# A nanobody against RimI

The target was the ribosomal protein S18 acetylase RimI from Mucilaginibacter.

Target sequence: MKSSNLYIRPFNEADRDKLKEIYLLCRIQVFYWIDSLLFTLNDFDAHTRDEDIWVAECDGGVVGFMAVWSPDAFIHHLYIDAAHRGKGIGKALLALAKQTYPSPLSLKCLVKNEAALQFYRALGWDVAEEGSDALGDYFLMKSK

Starting nanobody, numbered sequentially rather than by an antibody scheme: EVQLVESGGGLVQAGGSLRLSCVASGIDLSEHQMAWYRQPPGNERDWVATINSDGSDYADSVKGRFTVSRDNAKNTLYLQMNSLEPEDTATYYCWDLFTEIWGQGTLVTVSS

Predicted starting complex, target first:
């Protein structure tokens, strides 16, 4: 299985430009109900400040990342380049988070993001609370 | 069935060295991303090092002192620990990313 080329490692400054691109493009696609002109490349730096960033490489290229607010074991961002989805990369990032940070992990999953909700439920995450923010209604989900 | 078995822990003086081993069965170690974690007494688990066929990365606290490596013929992962300090005292675990299996650990105690 060629997925053996997957490597998950800490963020390096050389990754920044690629991660800014991934963050922008993924958010434009995922948040289709939001005016895409509200998303910018500079959002990445502002939204990941002081967070632990883990990078996924596949076949020598950066294809995704996970940003964790470590004081709360909160997964703030999890994005995979569209061309590399469905290859287990998101599951692998979450497996590393589960091993690295105290249980339970938590995250917010927007109600309108049905694909992500199905993904987290398939991995055994449960809805703990509901809320709303600037991007819309969300579920607060917790891992075991 | 996948199993990981750590060994090589023990009591060592500060400044000393130890080499930990993790023997894998049920997987081909060369095809997986493996990691070392440690849990100091009474504290949370810390990531130490990660390795696959393409590279390795280290936590800042161990960079330059610890080296992760593997012997594919023996299906064994190693952690060479040099210049040990009392804060390196912990139970050390190897972990396989794809199966999410880890072993029972090996205790390292570093005395001053």
């Amino acid at each position: 299985m060629k997925s053996s080329n997957l490597y998950i490692r800490p963020f390096n400054e050389a990754d920044r430009d690629k991660l800014k691109e991934i963050y922008l493009l993924c958010r434009i696609q995922v948040f289709y109900w939001i005016d895409s002109l509200l998303f910018t490349l500079n959002d990445f730096d502002a939204h990941t400040r002081d967070e632990d960033i883990w990078v996924a490489e596949c076949d020598g290229g950066v294809v995704g990342f996970m940003a964790v607010w470590s004081p709360d074991a909160f997964i703030h961002h999890l994005y995979i380049d569209a061309a590399h989805r469905g290859k287990g990369i998101g599951k692998a990032l979450l497996a590393l988070a589960k091993q690295t940070y105290p249980s339970p992990l938590s995250l917010k999953c927007l109600v309108k993001n049905e694909a992500a909700l199905q993904f987290y439920r398939a991995l055994g995450w449960d809805v703990a609370e509901e809320g709303s923010d600037a991007l819309g209604d969300y579920f607060l989900m917790k891992s075991k | 069935e996948v199993q990981l078995v750590e060994s090589g822990g023990g009591l060592v003086q500060a400044g000393g060295s130890l080499r930990l081993s993790c023997v894998a069965s049920g997987i081909d170690l060369s095809e997986h991303q493996m990691a070392w974690y440690r849990q100091p007494p009474g504290n949370e688990r810390d990531w130490v090092a990660t390795i696959n066929s393409d590279g390795s990365d280290y936590a800042d606290s161990v960079k330059g002192r610890f080296t992760v490596s593997r012997d594919n013929a023996k299906n064994t992962l190693y952690l060479q620990m040099n210049s040990l300090e009392p804060e390196d005292t912990a139970t050390y675990y190897c972990w396989d990313l794809f199966t999410e299996i880890w072993g029972q650990g090996t205790l390292v105690t570093v005395s001053s």

All structures and changes in binding described here were predicted by computation, and none was measured.

## CDR3 and the target's helix

The first step changed the binder's Trp95 to Tyr, with the starting design as the reference. This CDR3 tryptophan lay against Ala95, Leu96 and Gln99 in a target helix and hydrogen-bonded to Gln99. Predicted affinity decreased sharply. The variant could not be placed reliably on the target, so the cause was unclear, although a rigid ring ending in a hydroxyl may have fitted this space poorly.

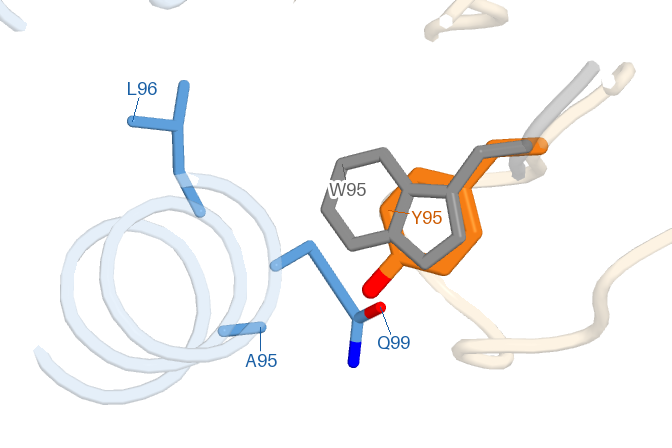
Trp95 to Tyr beside the target's Ala95, Leu96 and Gln99, with the old side chain in gray, the new one in orange and target residues in blue. Only one of the repeated predictions is pictured each time, with dashes for its possible hydrogen bonds; the text counts only contacts that most of the models share.

## CDR1 and CDR2 near the target's N-terminus

Step 2 changed Glu31 to Gly in CDR1, where the glutamate only grazed the target's Ser4. A large decrease in predicted affinity followed, and no dependable binding mode emerged. So faint a contact hardly explained the loss. Glycine allows the backbone more freedom and may have loosened the loop.

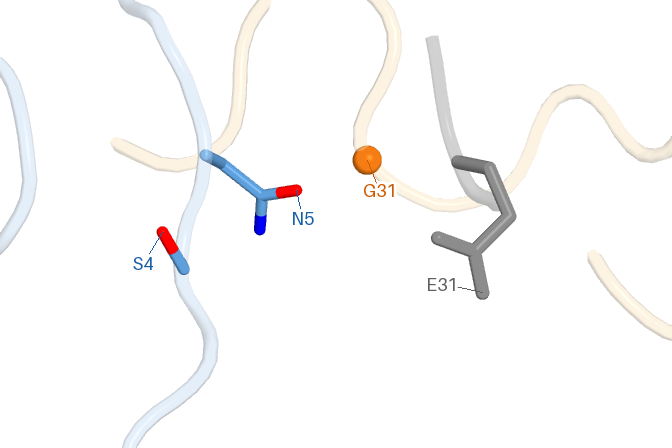
Glu31 to Gly, shown with the target's Ser4 and Asn5.

In step 3, the mutation was Ile51 to Lys, at a CDR2 residue in marginal contact with the target's Tyr7. Predicted affinity decreased, and the reference was kept. Lysine brushed Tyr7 just as lightly. Elsewhere, the binder's Ser56 gained a backbone hydrogen bond to Tyr7, and the hydrogen bond to the target's Gln99 passed from the binder's Trp95 to its Trp102. Isoleucine at this position usually faces into a nanobody's core, so a flexible, charged replacement probably supported CDR2 less well.

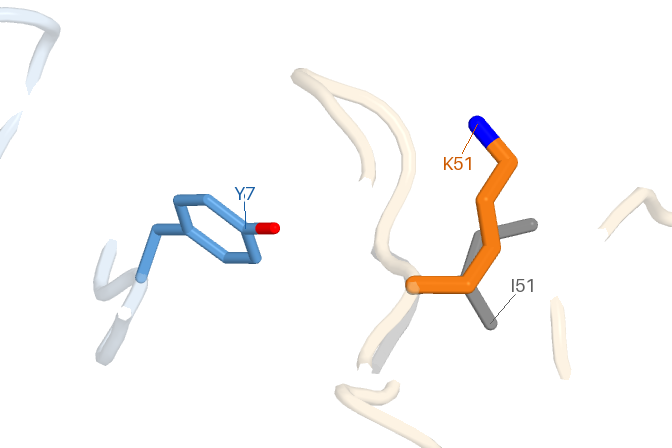
Ile51 to Lys, shown with the target's Tyr7.

Step 4 changed Tyr58 to Glu, also in CDR2. The tyrosine had no persistent contact with the target. Predicted affinity increased, and this variant became the reference. Glutamate made no lasting contact either, so direct interactions did not account for the gain. An indirect effect on the neighboring binder residue Asp57, which lay against the target, was one possibility.

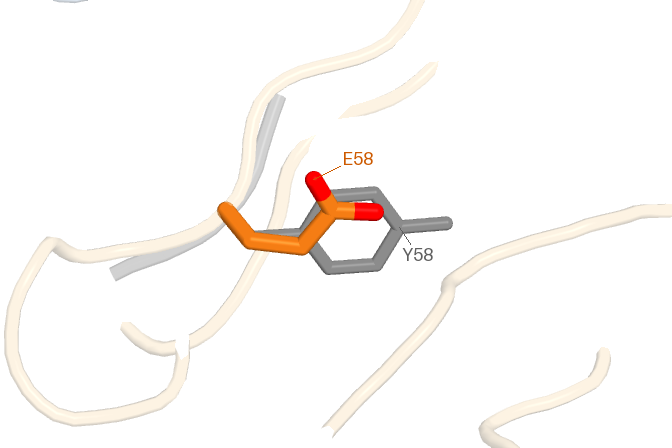
Tyr58 to Glu, with no target residue near enough to be drawn.

Step 5, now on the Glu58 background, changed Asn52 to His. This CDR2 asparagine hydrogen-bonded to the backbone of the target's Leu6 and rested against Tyr7. The mutation brought a steep decrease in predicted affinity and left the complex without a well-defined arrangement. Histidine can form hydrogen bonds too, but its larger ring probably could not put a polar atom where the short amide had.

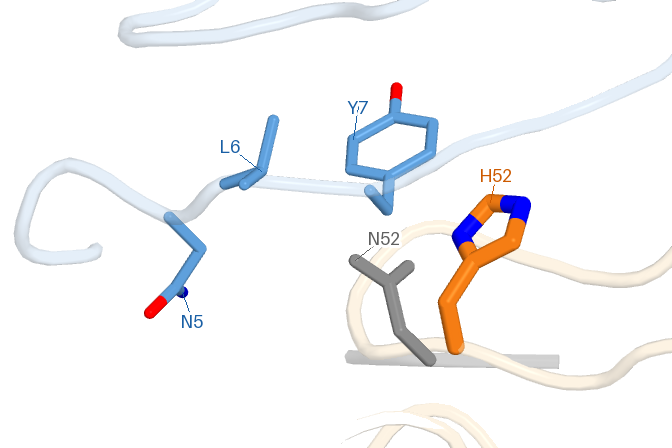
Asn52 to His beside the target's Asn5, Leu6 and Tyr7.

## CDR3 and CDR1 at the target's first strand

Step 6 changed Phe98 to Tyr in CDR3. In the reference, the phenylalanine leaned on the target's Leu6. Predicted affinity was essentially unchanged, and the mutation was not carried forward. Tyrosine made a hydrogen bond to the Leu6 backbone in place of the nonpolar contact, an exchange that apparently came out even. A new hydrogen bond need not add anything, because both partners must give up water to form it.

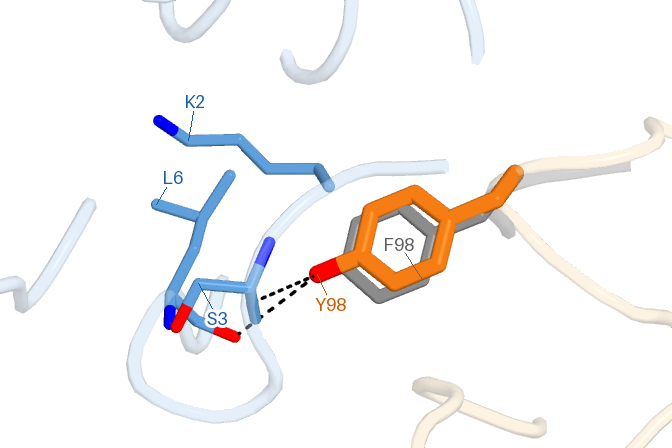
Phe98 to Tyr, shown with the target's Lys2, Ser3 and Leu6.

In step 7, the mutation was Gln33 to Leu. This CDR1 glutamine sat against the target's Tyr7 and Ile8 and hydrogen-bonded to the backbone of Ile8. Predicted affinity decreased greatly, with no trustworthy model of the complex. Leucine is similar in size but has no polar side-chain atoms, so it would probably have covered a target backbone group without offering it a partner.

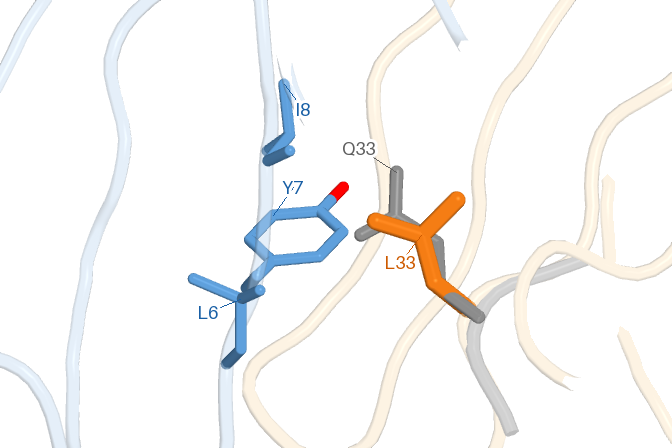
Gln33 to Leu, with the variant overlaid on the earlier design's pose beside the target's Leu6, Tyr7 and Ile8.

## CDR2 along the strand

Step 8 changed the binder's Ile51 to Leu, returning to the residue that just reached the target's Tyr7. The decrease in predicted affinity was large, and the binder's placement became uncertain. Leucine is about as hydrophobic as isoleucine, but it branches one carbon farther from the backbone. Together with the lysine result, this suggested that isoleucine's particular shape helped hold CDR2 in position.

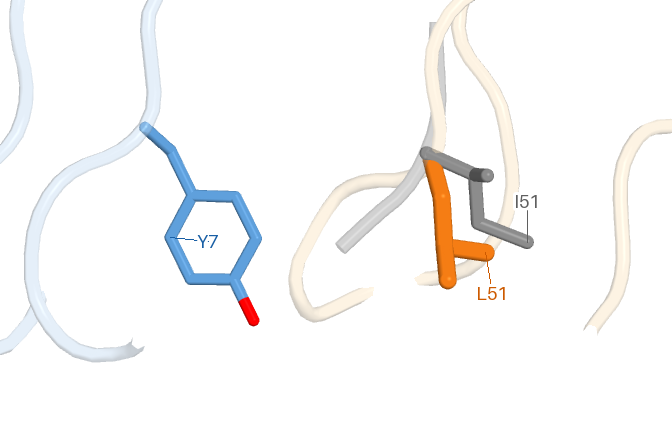
Ile51 to Leu, shown with the target's Tyr7.

Step 9 changed the binder's Asp57 to Phe. The aspartate hydrogen-bonded to the target's Tyr7 through both its backbone and its side chain, and it lay against Arg9 and Pro10. Predicted affinity decreased steeply, and no convincing complex was obtained. Phenylalanine could not supply the side-chain hydrogen bond, and it removed a negative charge that may have suited the neighborhood of Arg9.

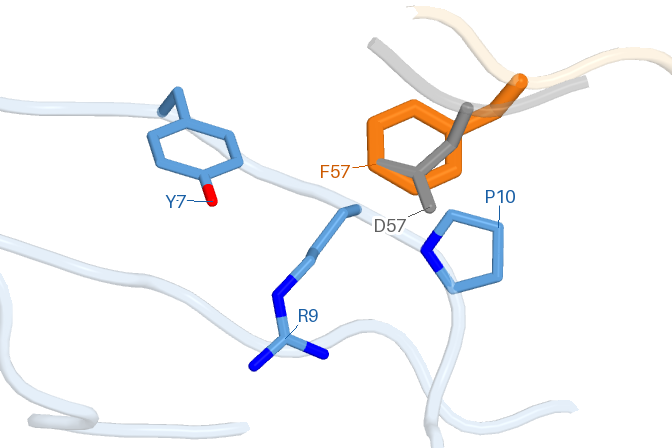
Asp57 to Phe beside the target's Tyr7, Arg9 and Pro10.

Step 10 changed Asn52 to Gln, at the binder residue that bonded to the target's Leu6 backbone and touched Tyr7. The result was a decrease in predicted affinity, though a milder one than with histidine. Glutamine kept the contact with Tyr7 but lost the hydrogen bond. Since it carries the same amide on a chain one carbon longer, the position seemed to require the right reach as well as the right chemical group.

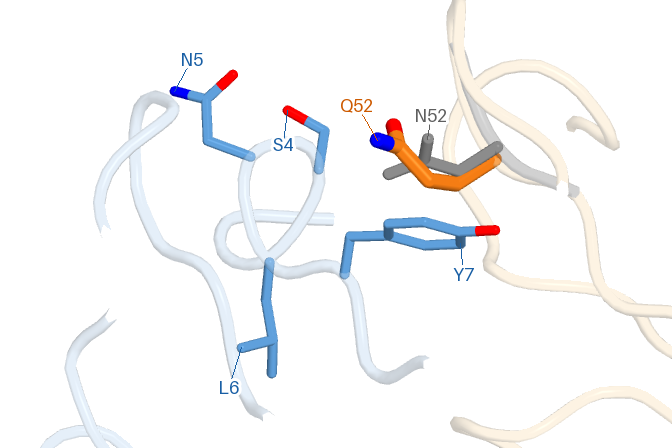
Asn52 to Gln, shown with the target's Ser4, Asn5, Leu6 and Tyr7.

In step 11, the mutation was Asp57 to Tyr, again at the binder's contact with the target's Tyr7, Arg9 and Pro10. Predicted affinity decreased by a wide margin, and the binding mode was unresolved. A hydroxyl at the far end of a neutral ring evidently could not stand in for a carboxylate close to the backbone.

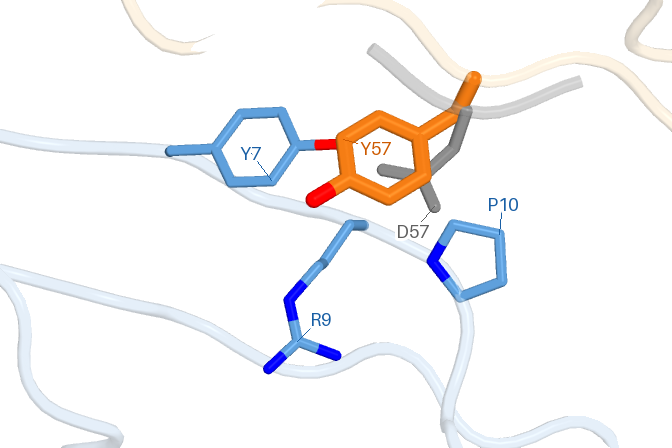
Asp57 to Tyr beside the target's Tyr7, Arg9 and Pro10.

Step 12 changed the binder's Asp54 to Phe. The aspartate only skimmed the target's Asn5. There was a large decrease in predicted affinity, and the variant found no reliable position on the target. The slight original contact offered little explanation. Aspartate often stabilizes tight turns, so its replacement may have altered the tip of CDR2, or the ring may have crowded the target.

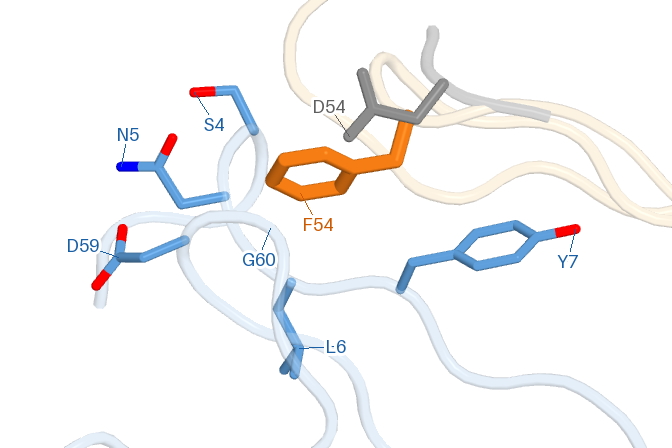
Asp54 to Phe, shown with the target's Ser4 to Tyr7, Asp59 and Gly60.

Step 13 changed the binder's Thr50 to Tyr. The threonine nestled against the target's Tyr7 and made a backbone hydrogen bond to it. Predicted affinity decreased drastically, and the geometry of the complex was left in doubt. With Tyr7 already close enough to meet the binder's backbone, there was probably no room for another aromatic ring.

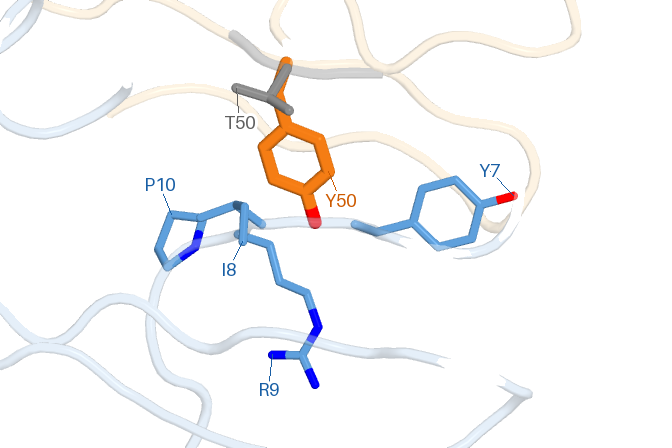
Thr50 to Tyr beside the target's Tyr7, Ile8, Arg9 and Pro10.

Step 14 changed the binder's Asp57 to Ser, removing the carboxylate from beside the target's Tyr7, Arg9 and Pro10. Once more the decrease in predicted affinity was large, with no credible placement of the binder. Serine is small, so bulk alone could not explain the losses at this position. What all the replacements lacked was aspartate's combination of charge and hydrogen-bonding geometry.

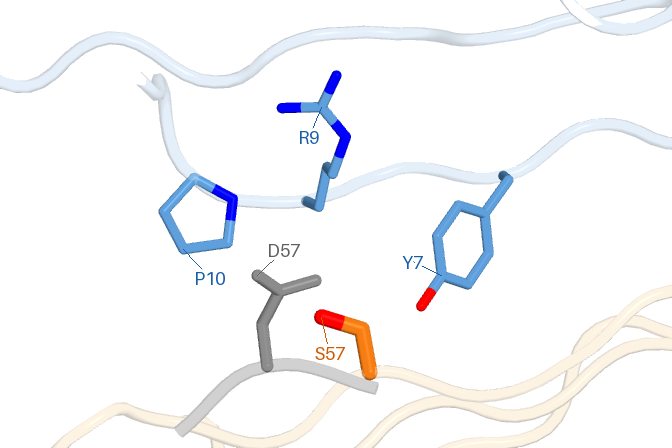
Asp57 to Ser beside the target's Tyr7, Arg9 and Pro10.

## The helix contact and the three loops

Step 15 combined two mutations, Leu29 to Ile in CDR1 and Trp95 to Ser in CDR3. The leucine had no stable contact with the target, whereas the tryptophan covered the target's Ala95, Leu96 and Gln99 and hydrogen-bonded to Gln99. Predicted affinity increased, and the double mutant became the reference.

The binder's Ile29 remained out of the interface, while its Ser95 kept a hydrogen bond to Gln99 without the ring's packing. The backbone hydrogen bond to the target's Tyr7 shifted from the binder's Thr50 to its Ser56. In CDR3, Leu97 lost contact with the target's Ala92, and Glu100 with the target's Ala95. A small side chain may have let the binder settle differently against the helix, but neither mutation was tried alone, so the gain could not be assigned to either. The pair did show that a large ring at position 95 was dispensable, which pointed to poor fit as the likelier problem with tyrosine.

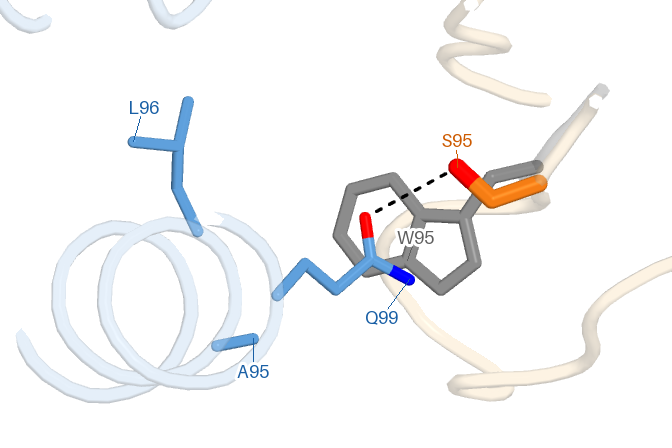
Trp95 to Ser beside the target's Ala95, Leu96 and Gln99.

Step 16 changed Met34 to Leu in CDR1, at a residue with no sustained target contact. An increase in predicted affinity made this variant the reference, retaining Ile29, Glu58 and Ser95. Leucine likewise stayed clear of the target. The binder's Glu100 regained its contact with the target's Ala95, while the binder's Ser95 lost its hydrogen bond to Gln99. Position 34 normally points into the nanobody's core, so the less flexible leucine may have steadied the neighboring Gln33, although the contacts did not establish this.

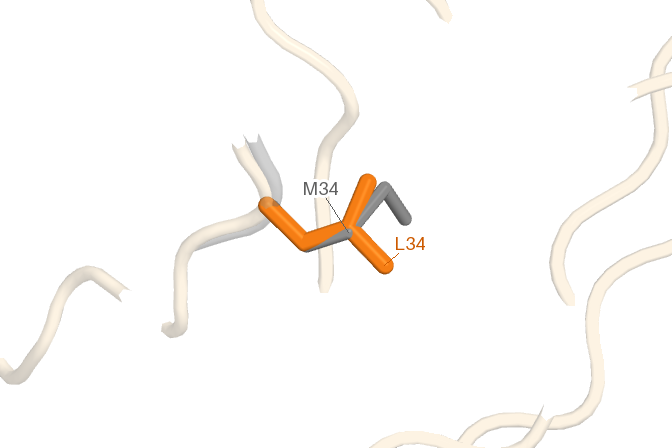
Met34 to Leu, with no target residue near enough to be drawn.

Step 17 paired Asp54 to Ser with Asp57 to Gln in CDR2. In the reference, Asp54 now hydrogen-bonded to the target's Ser3, and Asp57 still bonded to Tyr7 and lay against Arg9 and Pro10. Predicted affinity decreased heavily, and both mutations were discarded.

Ser54 touched the target's Tyr7 but made no bond to Ser3, and Gln57 retained only the contact with Pro10. The binder's Thr50 also came away from Tyr7, while its Phe98 picked up a contact with Ser3. Losing the hydrogen bonds from Asp57 was a plausible cause given the earlier substitutions there, but a contribution from position 54 could not be excluded.

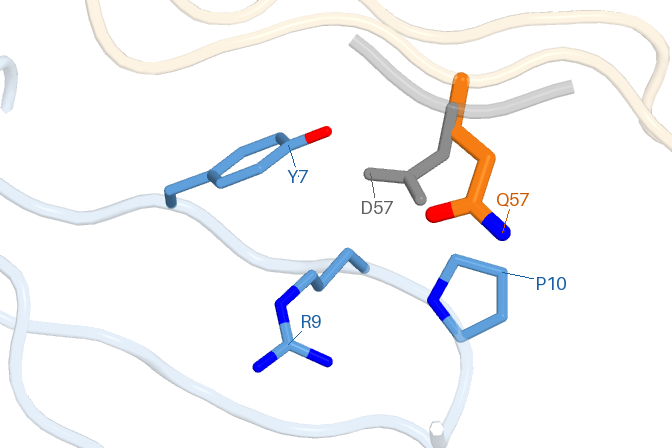
Asp57 to Gln beside the target's Tyr7, Arg9 and Pro10.

## The whole interface

The best design was that of step 16, which carried Leu29 to Ile, Met34 to Leu, Tyr58 to Glu and Trp95 to Ser. Its predicted affinity was far higher than that of the starting design, and its interface was modelled with confidence.

Final sequence: EVQLVESGGGLVQAGGSLRLSCVASGIDISEHQLAWYRQPPGNERDWVATINSDGSDEADSVKGRFTVSRDNAKNTLYLQMNSLEPEDTATYYCSDLFTEIWGQGTLVTVSS

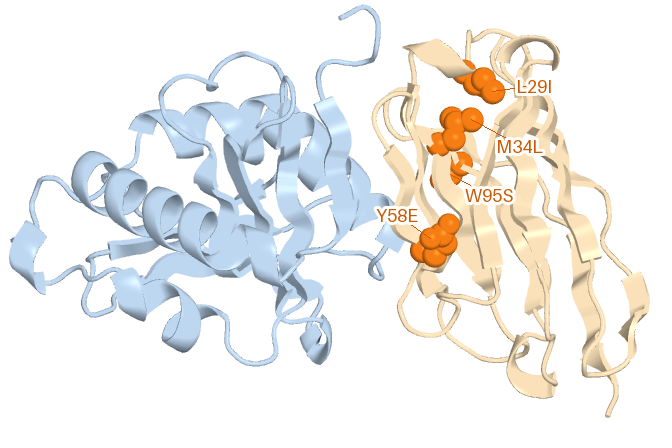
The whole final complex, with the target in pale blue, the binder in pale orange and the side chains that differ from the start as orange spheres.

Along the target's strand from Leu6 to Pro10, the predictions favored compact, precisely placed polar side chains. The binder's Gln33 and Asn52 supplied amides to the backbones of the target's Ile8 and Leu6, respectively, and its Asp57 bonded to Tyr7 beside Arg9. Its small Thr50 and the backbone of Ser56 also engaged Tyr7, while Asp54 reached the target's Ser3. Next to these, the binder's framework Trp47 covered the target's Pro10 and Trp54.

On the target's helix, the final model paired nonpolar packing with polar contacts. The binder's Leu97 lay on Ala95 and Leu96, its Glu100 formed a salt bridge with Lys98, and its Tyr37 hydrogen-bonded to Thr100. The target's Gln99 was held by the binder's Arg45, Asp96, Tyr37 and Trp102, and the nearby Pro102 met the binder's Glu44. These binder positions were not varied, so their preferences remained untested. Binder position 98 accepted either phenylalanine or tyrosine.

The predictions argued against rings at binder positions 50, 52, 54 and 57, a longer amide at 52, leucine at 33, glycine at 31 and tyrosine at 95. They also disfavored every replacement tried for Ile51 and Asp57. They favored keeping the polar contacts with the strand intact and adjusting the residues around them: Glu58, Leu34, and Ile29 together with Ser95, none of which made a steady target contact in the final model.